Binding the strand and helix surface of a bacterial DUF4258 protein

The site on this bacterial DUF4258 domain-containing protein poses a mixed chemical problem. Its strands and a neighboring helix present aromatic rings side by side with charged groups. A binder has to cover nonpolar surface while finding partners for the polar atoms it cuts off from water. Ours is a helical minibinder of 94 residues.

Target sequence: MKPIRITKHAQEQFNYRGTTEEEIIETIQTSNWAPAELGRLEARKDFSFNSTWNKKFYKIKQVRPIFIEEESEIVVVTVYVYYV

Starting binder sequence: QLSVREYMRIGRRLVRALRRFQRIARRIAAGGSSSSLQQEEEEVEEQIIQLIAQIENMSYEVARNHFLNSPDYVAQQYLDDGEDTLAYLEEQQQ

Structure prediction before any mutation:
Amino acid sequence: MKPIRITKHAQEQFNYRGTTEEEIIETIQTSNWAPAELGRLEARKDFSFNSTWNKKFYKIKQVRPIFIEEESEIVVVTVYVYYV
Amino acid sequence: QLSVREYMRIGRRLVRALRRFQRIARRIAAGGSSSSLQQEEEEVEEQIIQLIAQIENMSYEVARNHFLNSPDYVAQQYLDDGEDTLAYLEEQQQ
């Protein structure tokens, strides 16, 4: 697999949104890729969470990176995170 | 798949709804809560859920579940990305 680069924008956001570089990379490497909007790609992975986030209990955290596949690398432009 | 034009149209509506949502939240936090303000909040939340479902190509139920479980955090994610993406696309149309 090509090396994965996380843009400065995505780097600034993913800790605030509650994910890590390791979870982002694992999602891209271990999940099916699907088309996203604007010619981009996405992957989604549910992580067992069973913890409190902002004073509310959630069982699952879904990590959803949005990325572009280029000639020599994969570029993550943003990451959405959902608590369910 | 949305065309660029469709994406921008829906994206502008979503950004506007997200900004309105944040204004309502600030008014409630400042002690301005009322039945009409709470009704306005419910209306804008429904609009946000519908627009997220459209722009992300996900079912209404998934969008509703993701948003309502953590509305402030999901709203900020889409507002940040939406503003940046729209600015980029608008510059490409010069």

The structures and the direction of every change in binding are computed predictions, unconfirmed by measurement. Each mutant is made from, and compared with, the best design so far. Residues belong to the binder unless marked as the target's.

Mutant 1. I55H/H66V gives a predicted loss. In the starting design, I55 in helix 2 only grazes target E37, while H66 in helix 3 rests against target Y82. The mutant has no reliable bound structure, so we cannot tell whether the more polar side chain at 55 or the smaller one at 66 is responsible.

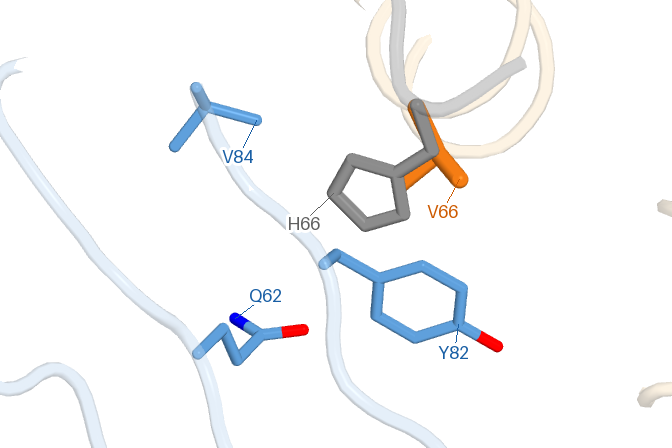
H66V near target Q62, Y82 and V84, with the old side chain gray, the new one orange and target residues blue. Only one of the repeated predictions is pictured each time, with dashes for its possible hydrogen bonds; a bond that most other predictions lack is treated as absent in the text.

Mutant 2. E56Y/Q77M is far inferior by the score. E56 in helix 2 forms a salt bridge with target R64. Q77 in helix 4 lies against target R17 and Y80 and hydrogen-bonds to the backbone of target V81. Removing the charge, the amide or both may explain why no dependable complex emerges.

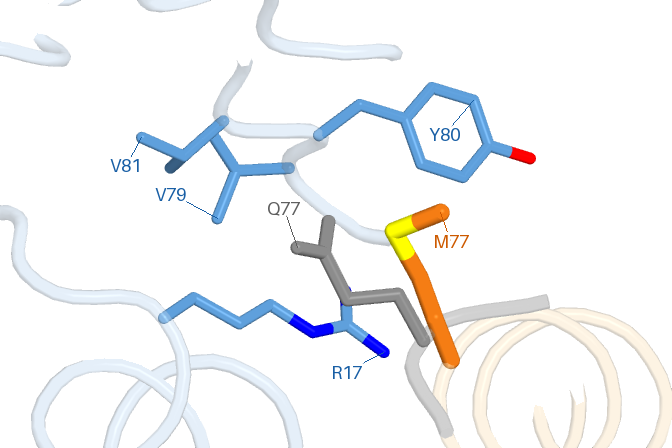
Q77M beside target R17, V79, Y80 and V81.

Mutant 3. L2R/Y73S brings a large predicted gain. Loop residue L2 meets target E37 through packing and a backbone hydrogen bond; arginine keeps the packing and forms a salt bridge. In helix 4, Y73 skims target Y16, W53 and N54, whereas serine skims only W53. D84 also gains a hydrogen bond to target H9. Either charge pairing or shedding a poorly engaged ring could help. Both changes carry forward.

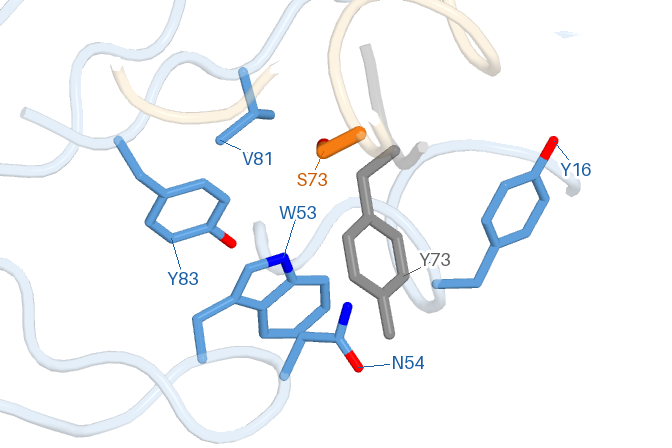
Y73S beside target Y16, W53 and N54.

Mutant 4. Y7F/M58I produces a large predicted loss. Position 7 in helix 1 still lies against target E37 and L38 without its hydroxyl, and loop position 58 loses a faint contact with target R44. The binder shifts, however, gaining contacts with target R40 and I68 but breaking the polar links of N69, Y78 and D81 to target Y58, Y82 and R17, respectively. The local contacts do not explain the shift.

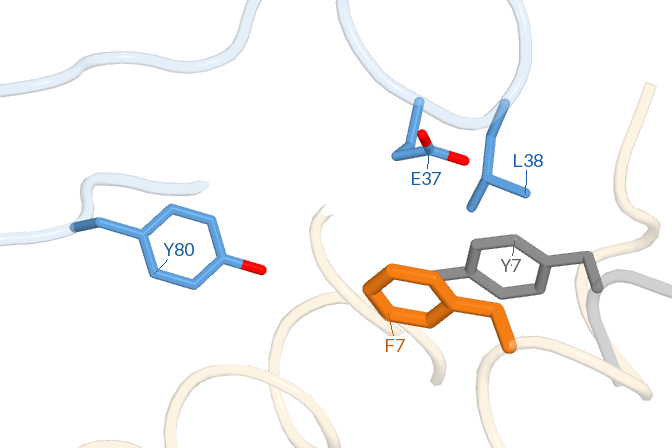
Y7F with target E37, L38 and Y80.

Mutant 5. Q1R/Q77I/D80Q is far inferior by the score. Q1 at the N terminus and D80 in helix 4 only brush the target, but Q77 hydrogen-bonds to target R17 and V81 through backbone groups. The mutant cannot be placed reliably. Branched, nonpolar isoleucine at 77 is a plausible cause, though it is not tested alone.

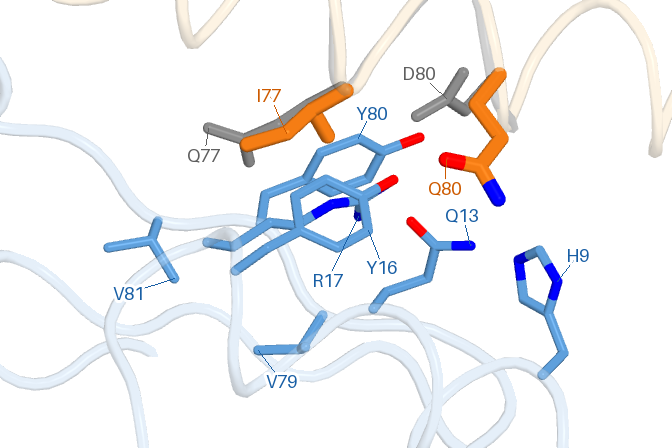
Q77I/D80Q laid onto the earlier design's pose, near target Q13, R17, Y80 and V81.

Mutant 6. With Q77H/D80L, the predicted loss is large, and the binding geometry is uncertain. Histidine can form hydrogen bonds, but its ring may not reproduce glutamine's reach toward target V81. Leucine also removes a negative charge near target R17.

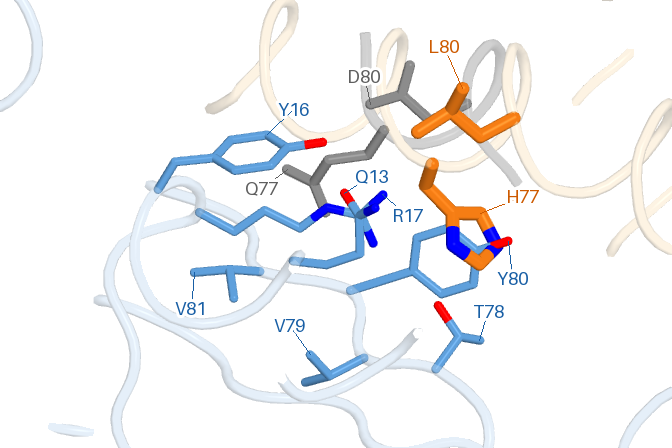
Q77H/D80L laid onto the earlier design's pose, near target Q13, R17, Y80 and V81.

Mutant 7. Q1I/D81F leads to a large predicted loss. Q1 is peripheral, whereas D81 in helix 4 hydrogen-bonds to target H9, T78 and Y80 and pairs with target R17. Phenylalanine offers bulk without a carboxylate, which probably explains why no convincing complex forms.

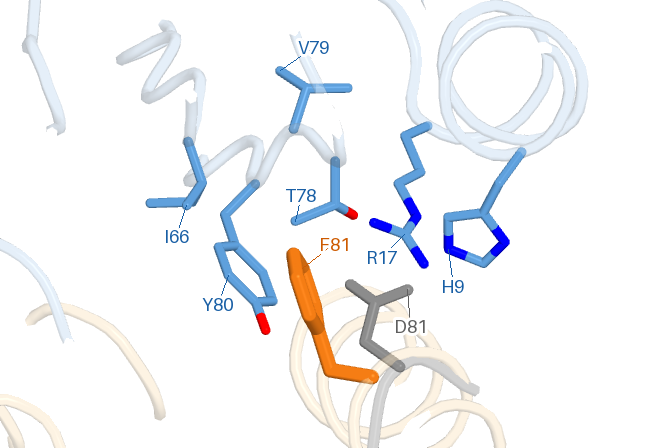
D81F laid onto the earlier design's pose, among target H9, R17, T78 and Y80.

Mutant 8. Y7R/V74E/D81I ranks far inferior by the score. Charges replace two packing residues, Y7 against target E37 and L38, and V74 in helix 4 against target Y82. Meanwhile, isoleucine cannot make the polar bonds of D81. With no trustworthy structure, any of the three could be at fault.

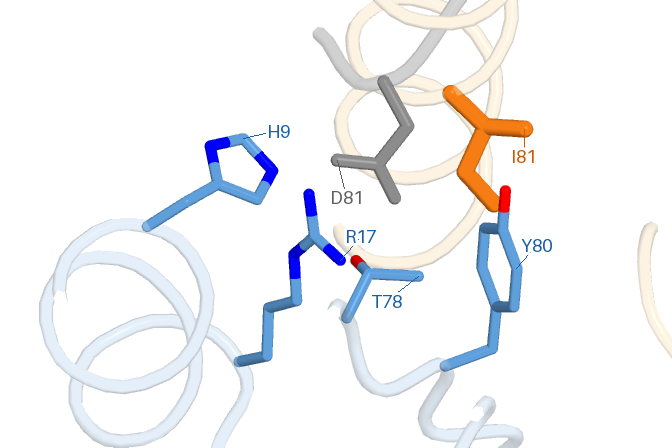
D81I laid onto the earlier design's pose, among target H9, R17, T78 and Y80.

Mutant 9. For Q77Y/L89W, the result is a large predicted loss. Both changes enlarge helix 4 residues that already touch the target, Q77 at target R17 and Y80, and L89 at target L38. Crowding and the missing amide are reasonable suspects, but the mutant's placement is unresolved.

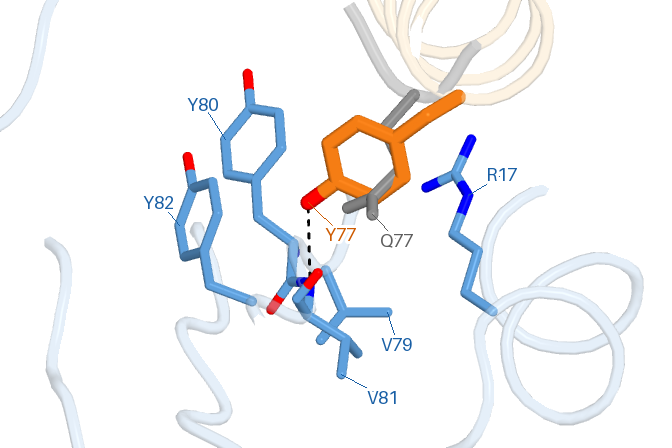
Q77Y beside target R17, Y80, V81 and Y82.

Mutant 10. S73D/D84F yields a predicted gain. Where serine hardly reaches target W53, aspartate hydrogen-bonds to target W53 and N54. Farther along helix 4, F84 trades a hydrogen bond with target H9 for packing, a natural role for one ring beside another. Q76 also settles against target Y16. Either change may contribute, and both are kept.

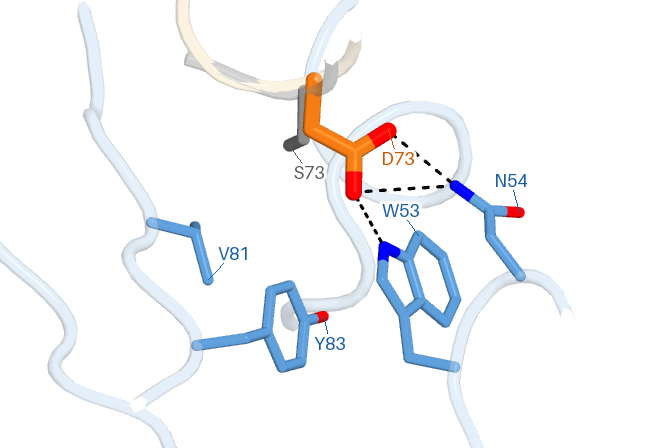
S73D with target W53, N54, V81 and Y83.

Mutant 11. Q1N/H66I/Y88E is superior by the score. Neither position 1 nor position 88 in helix 4 holds a steady target contact, before or after. Isoleucine at 66 takes over the packing against target Y82, and its nonpolar surface may suit that ring. Yet D73 loses its bond to target N54 and Q76 leaves target Y16, so the contacts give no clear explanation. All three changes carry forward.

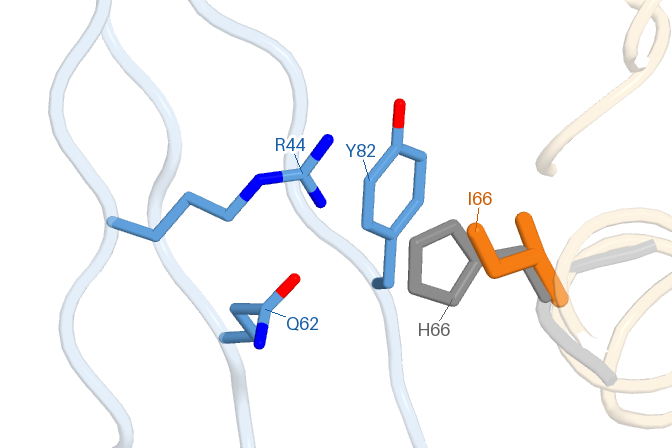
H66I near target R44, Q62 and Y82.

Mutant 12. D80L/D81I shows a large predicted loss. Two adjacent acids near target R17 become hydrocarbons, and no reliable bound arrangement remains. D80 makes only glancing contacts, so the likelier cost is losing the bonds from D81 to target H9, R17, T78 and Y80.

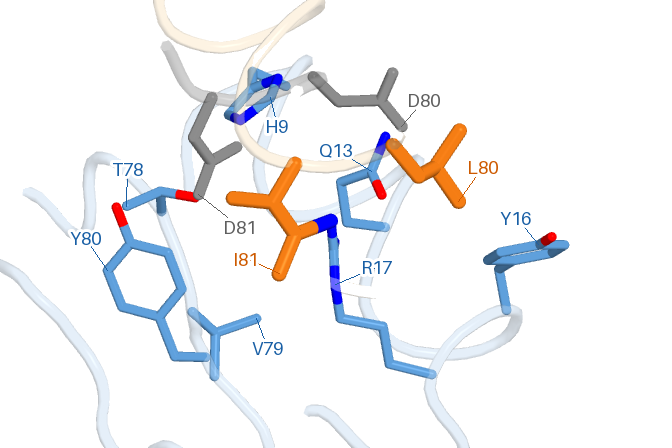
D80L/D81I among target H9, Q13, R17, T78 and Y80.

Mutant 13. V4N/D81N is inferior by the score. Position 4 in helix 1 grazes target L38 either way. N81 retains the packing and the hydrogen bond to target T78, but loses the bonds to target H9 and Y80 and the salt bridge to target R17. New salt bridges, from D80 to target R17 and E88 to target R40, apparently do not compensate. This suggests that charge matters at 81 as well as shape.

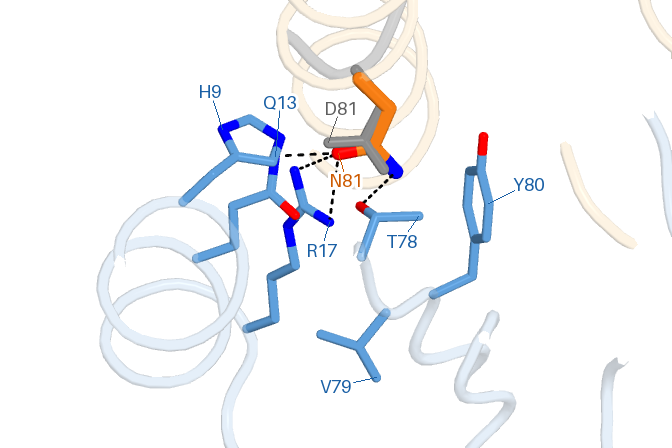
D81N among target H9, R17, T78 and Y80.

Mutant 14. E56D/T85K comes out as a predicted loss. The shorter D56 still pairs with target R64 but sits near the negative target E37. In helix 4, T85 merely brushes target L38; lysine pairs with target E37 but approaches the positive target R40. Repulsion may outweigh the additions, which include a hydrogen bond from Y78 to target R64.

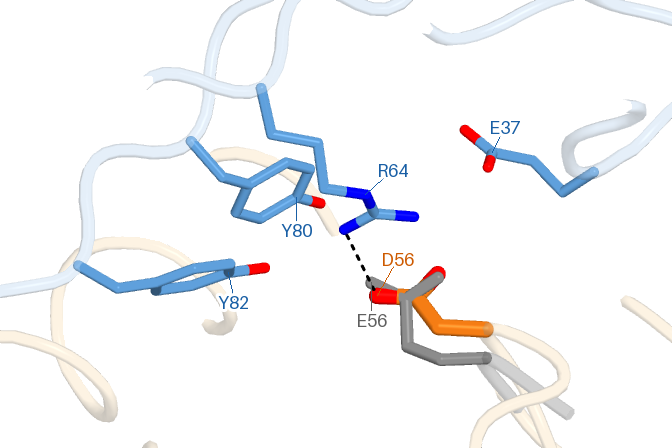
E56D with target E37, R64, Y80 and Y82.

Mutant 15. R2L/D73S/G82L leaves predicted binding about unchanged. L2 replaces the salt bridge to target E37 with packing and a backbone hydrogen bond. S73 rests on target W53, which D73 now only skims, and N1 bonds to the backbone of target A36. Position 82 in helix 4 stays out of steady contact. The exchanges may balance, so arginine at 2 seems replaceable. The changes are not kept.

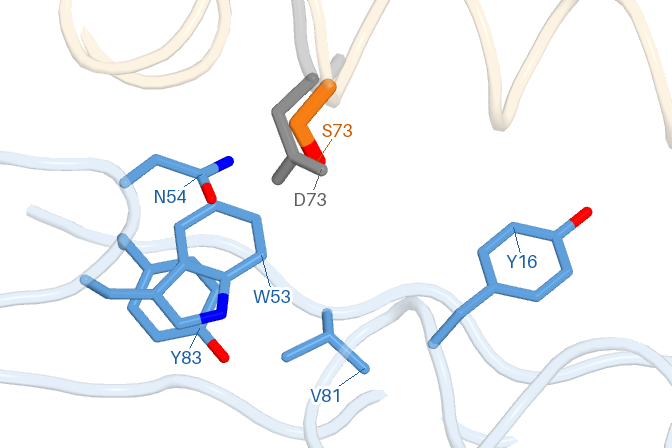
D73S beside target Y16, W53 and N54.

Mutant 16. R2A/N57F incurs a large predicted loss. Alanine gives up the contact with target E37, while loop position 57 goes from grazing that glutamate to pressing a ring against it. E56 also ends up near the like charge of target E42. Covering an acid while removing its partner may be costly, although the two effects cannot be separated.

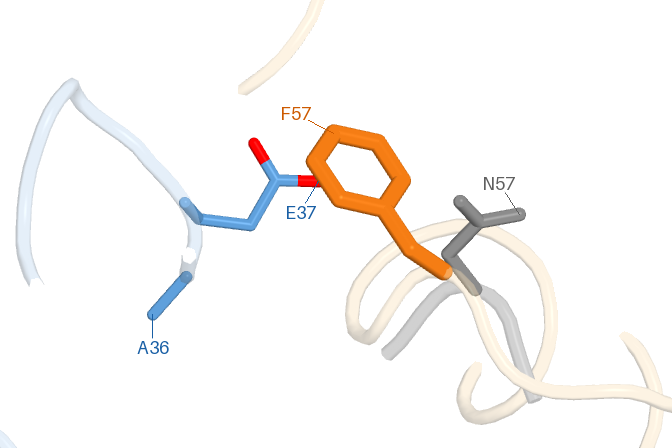
N57F beside target A36 and E37.

Mutant 17. D81I/F84V is far inferior by the score, with no dependable complex. Isoleucine again removes the carboxylate that serves target H9, R17, T78 and Y80, and valine offers target H9 less surface than phenylalanine. The result fits a need for aspartate at 81 without isolating it.

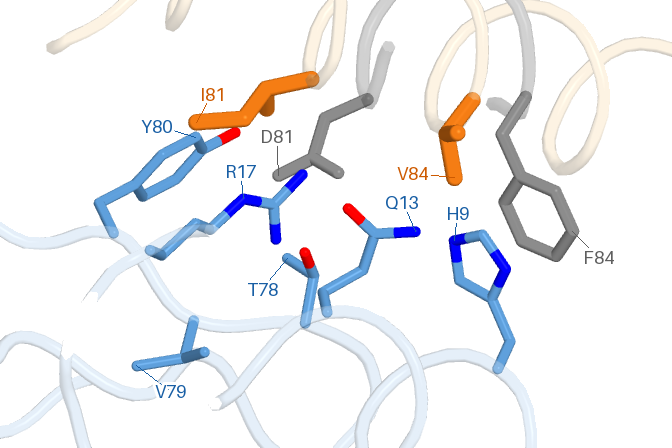
D81I/F84V among target H9, R17, T78 and Y80.

Mutant 18. Y78R/F84H gives a large predicted loss. In helix 4, R78 still lies against target Y80 but lacks the tyrosine's hydrogen bond to target Y82, and H84 still touches target H9. E56 and V74 gain contacts with target Y82, and S70 bonds to the backbone of target Y83. The lost bond, or a positive charge near target R64, may outweigh these.

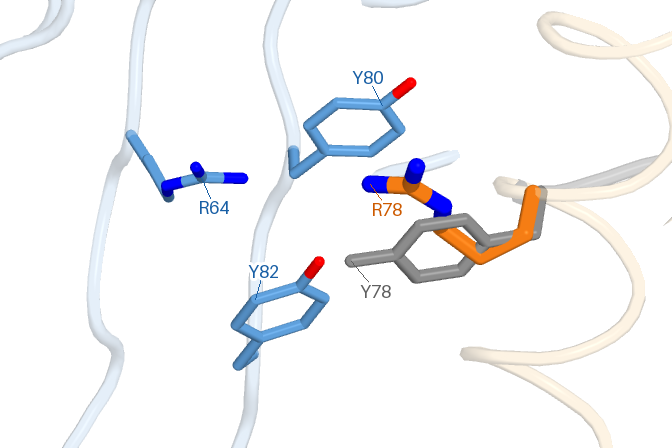
Y78R with target R64, Y80 and Y82.

The best design overall is mutant 11, which carries Q1N/L2R/H66I/Y73D/D84F/Y88E and represents a large predicted gain over the start.

Final binder sequence: NRSVREYMRIGRRLVRALRRFQRIARRIAAGGSSSSLQQEEEEVEEQIIQLIAQIENMSYEVARNIFLNSPDDVAQQYLDDGEFTLAELEEQQQ

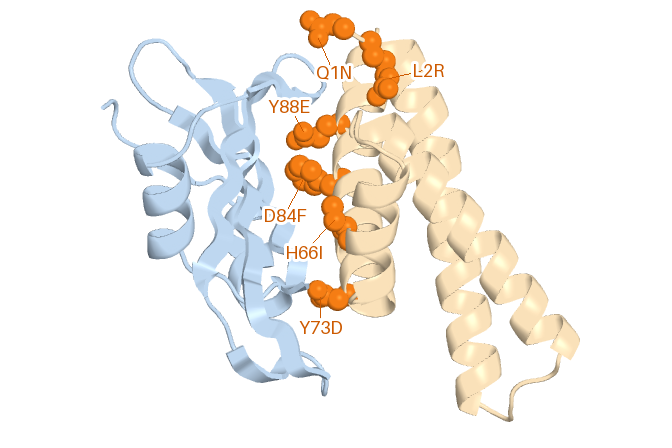
The whole final complex, with the target pale blue, the binder pale orange and side chains that differ from the start as orange spheres.

The predictions favor a polar core on helix 4: aspartate at 81 for target H9, R17, T78 and Y80, and glutamine at 77 to lie along target R17 and Y80 and reach the backbone of target V81. Every mutant altering either position shows a predicted loss, though always alongside other changes.

Around that core, the favored design sets Y78 against target Y80 and Y82, I66 against target Y82, F84 against target H9, and Y7 and L89 against target L38. N69 adds backbone hydrogen bonds with target K56 and Y58. Glutamate at 56 pairs with target R64, and position 2 appears to need a side chain long enough to engage target E37, as arginine and leucine do. Position 73 accommodates a small polar residue. The predictions argue against hydrophobic or bulky replacements in the polar core, against stripping the tyrosines at 7 and 78 of their hydroxyls, and against salt bridges that also bring like charges together.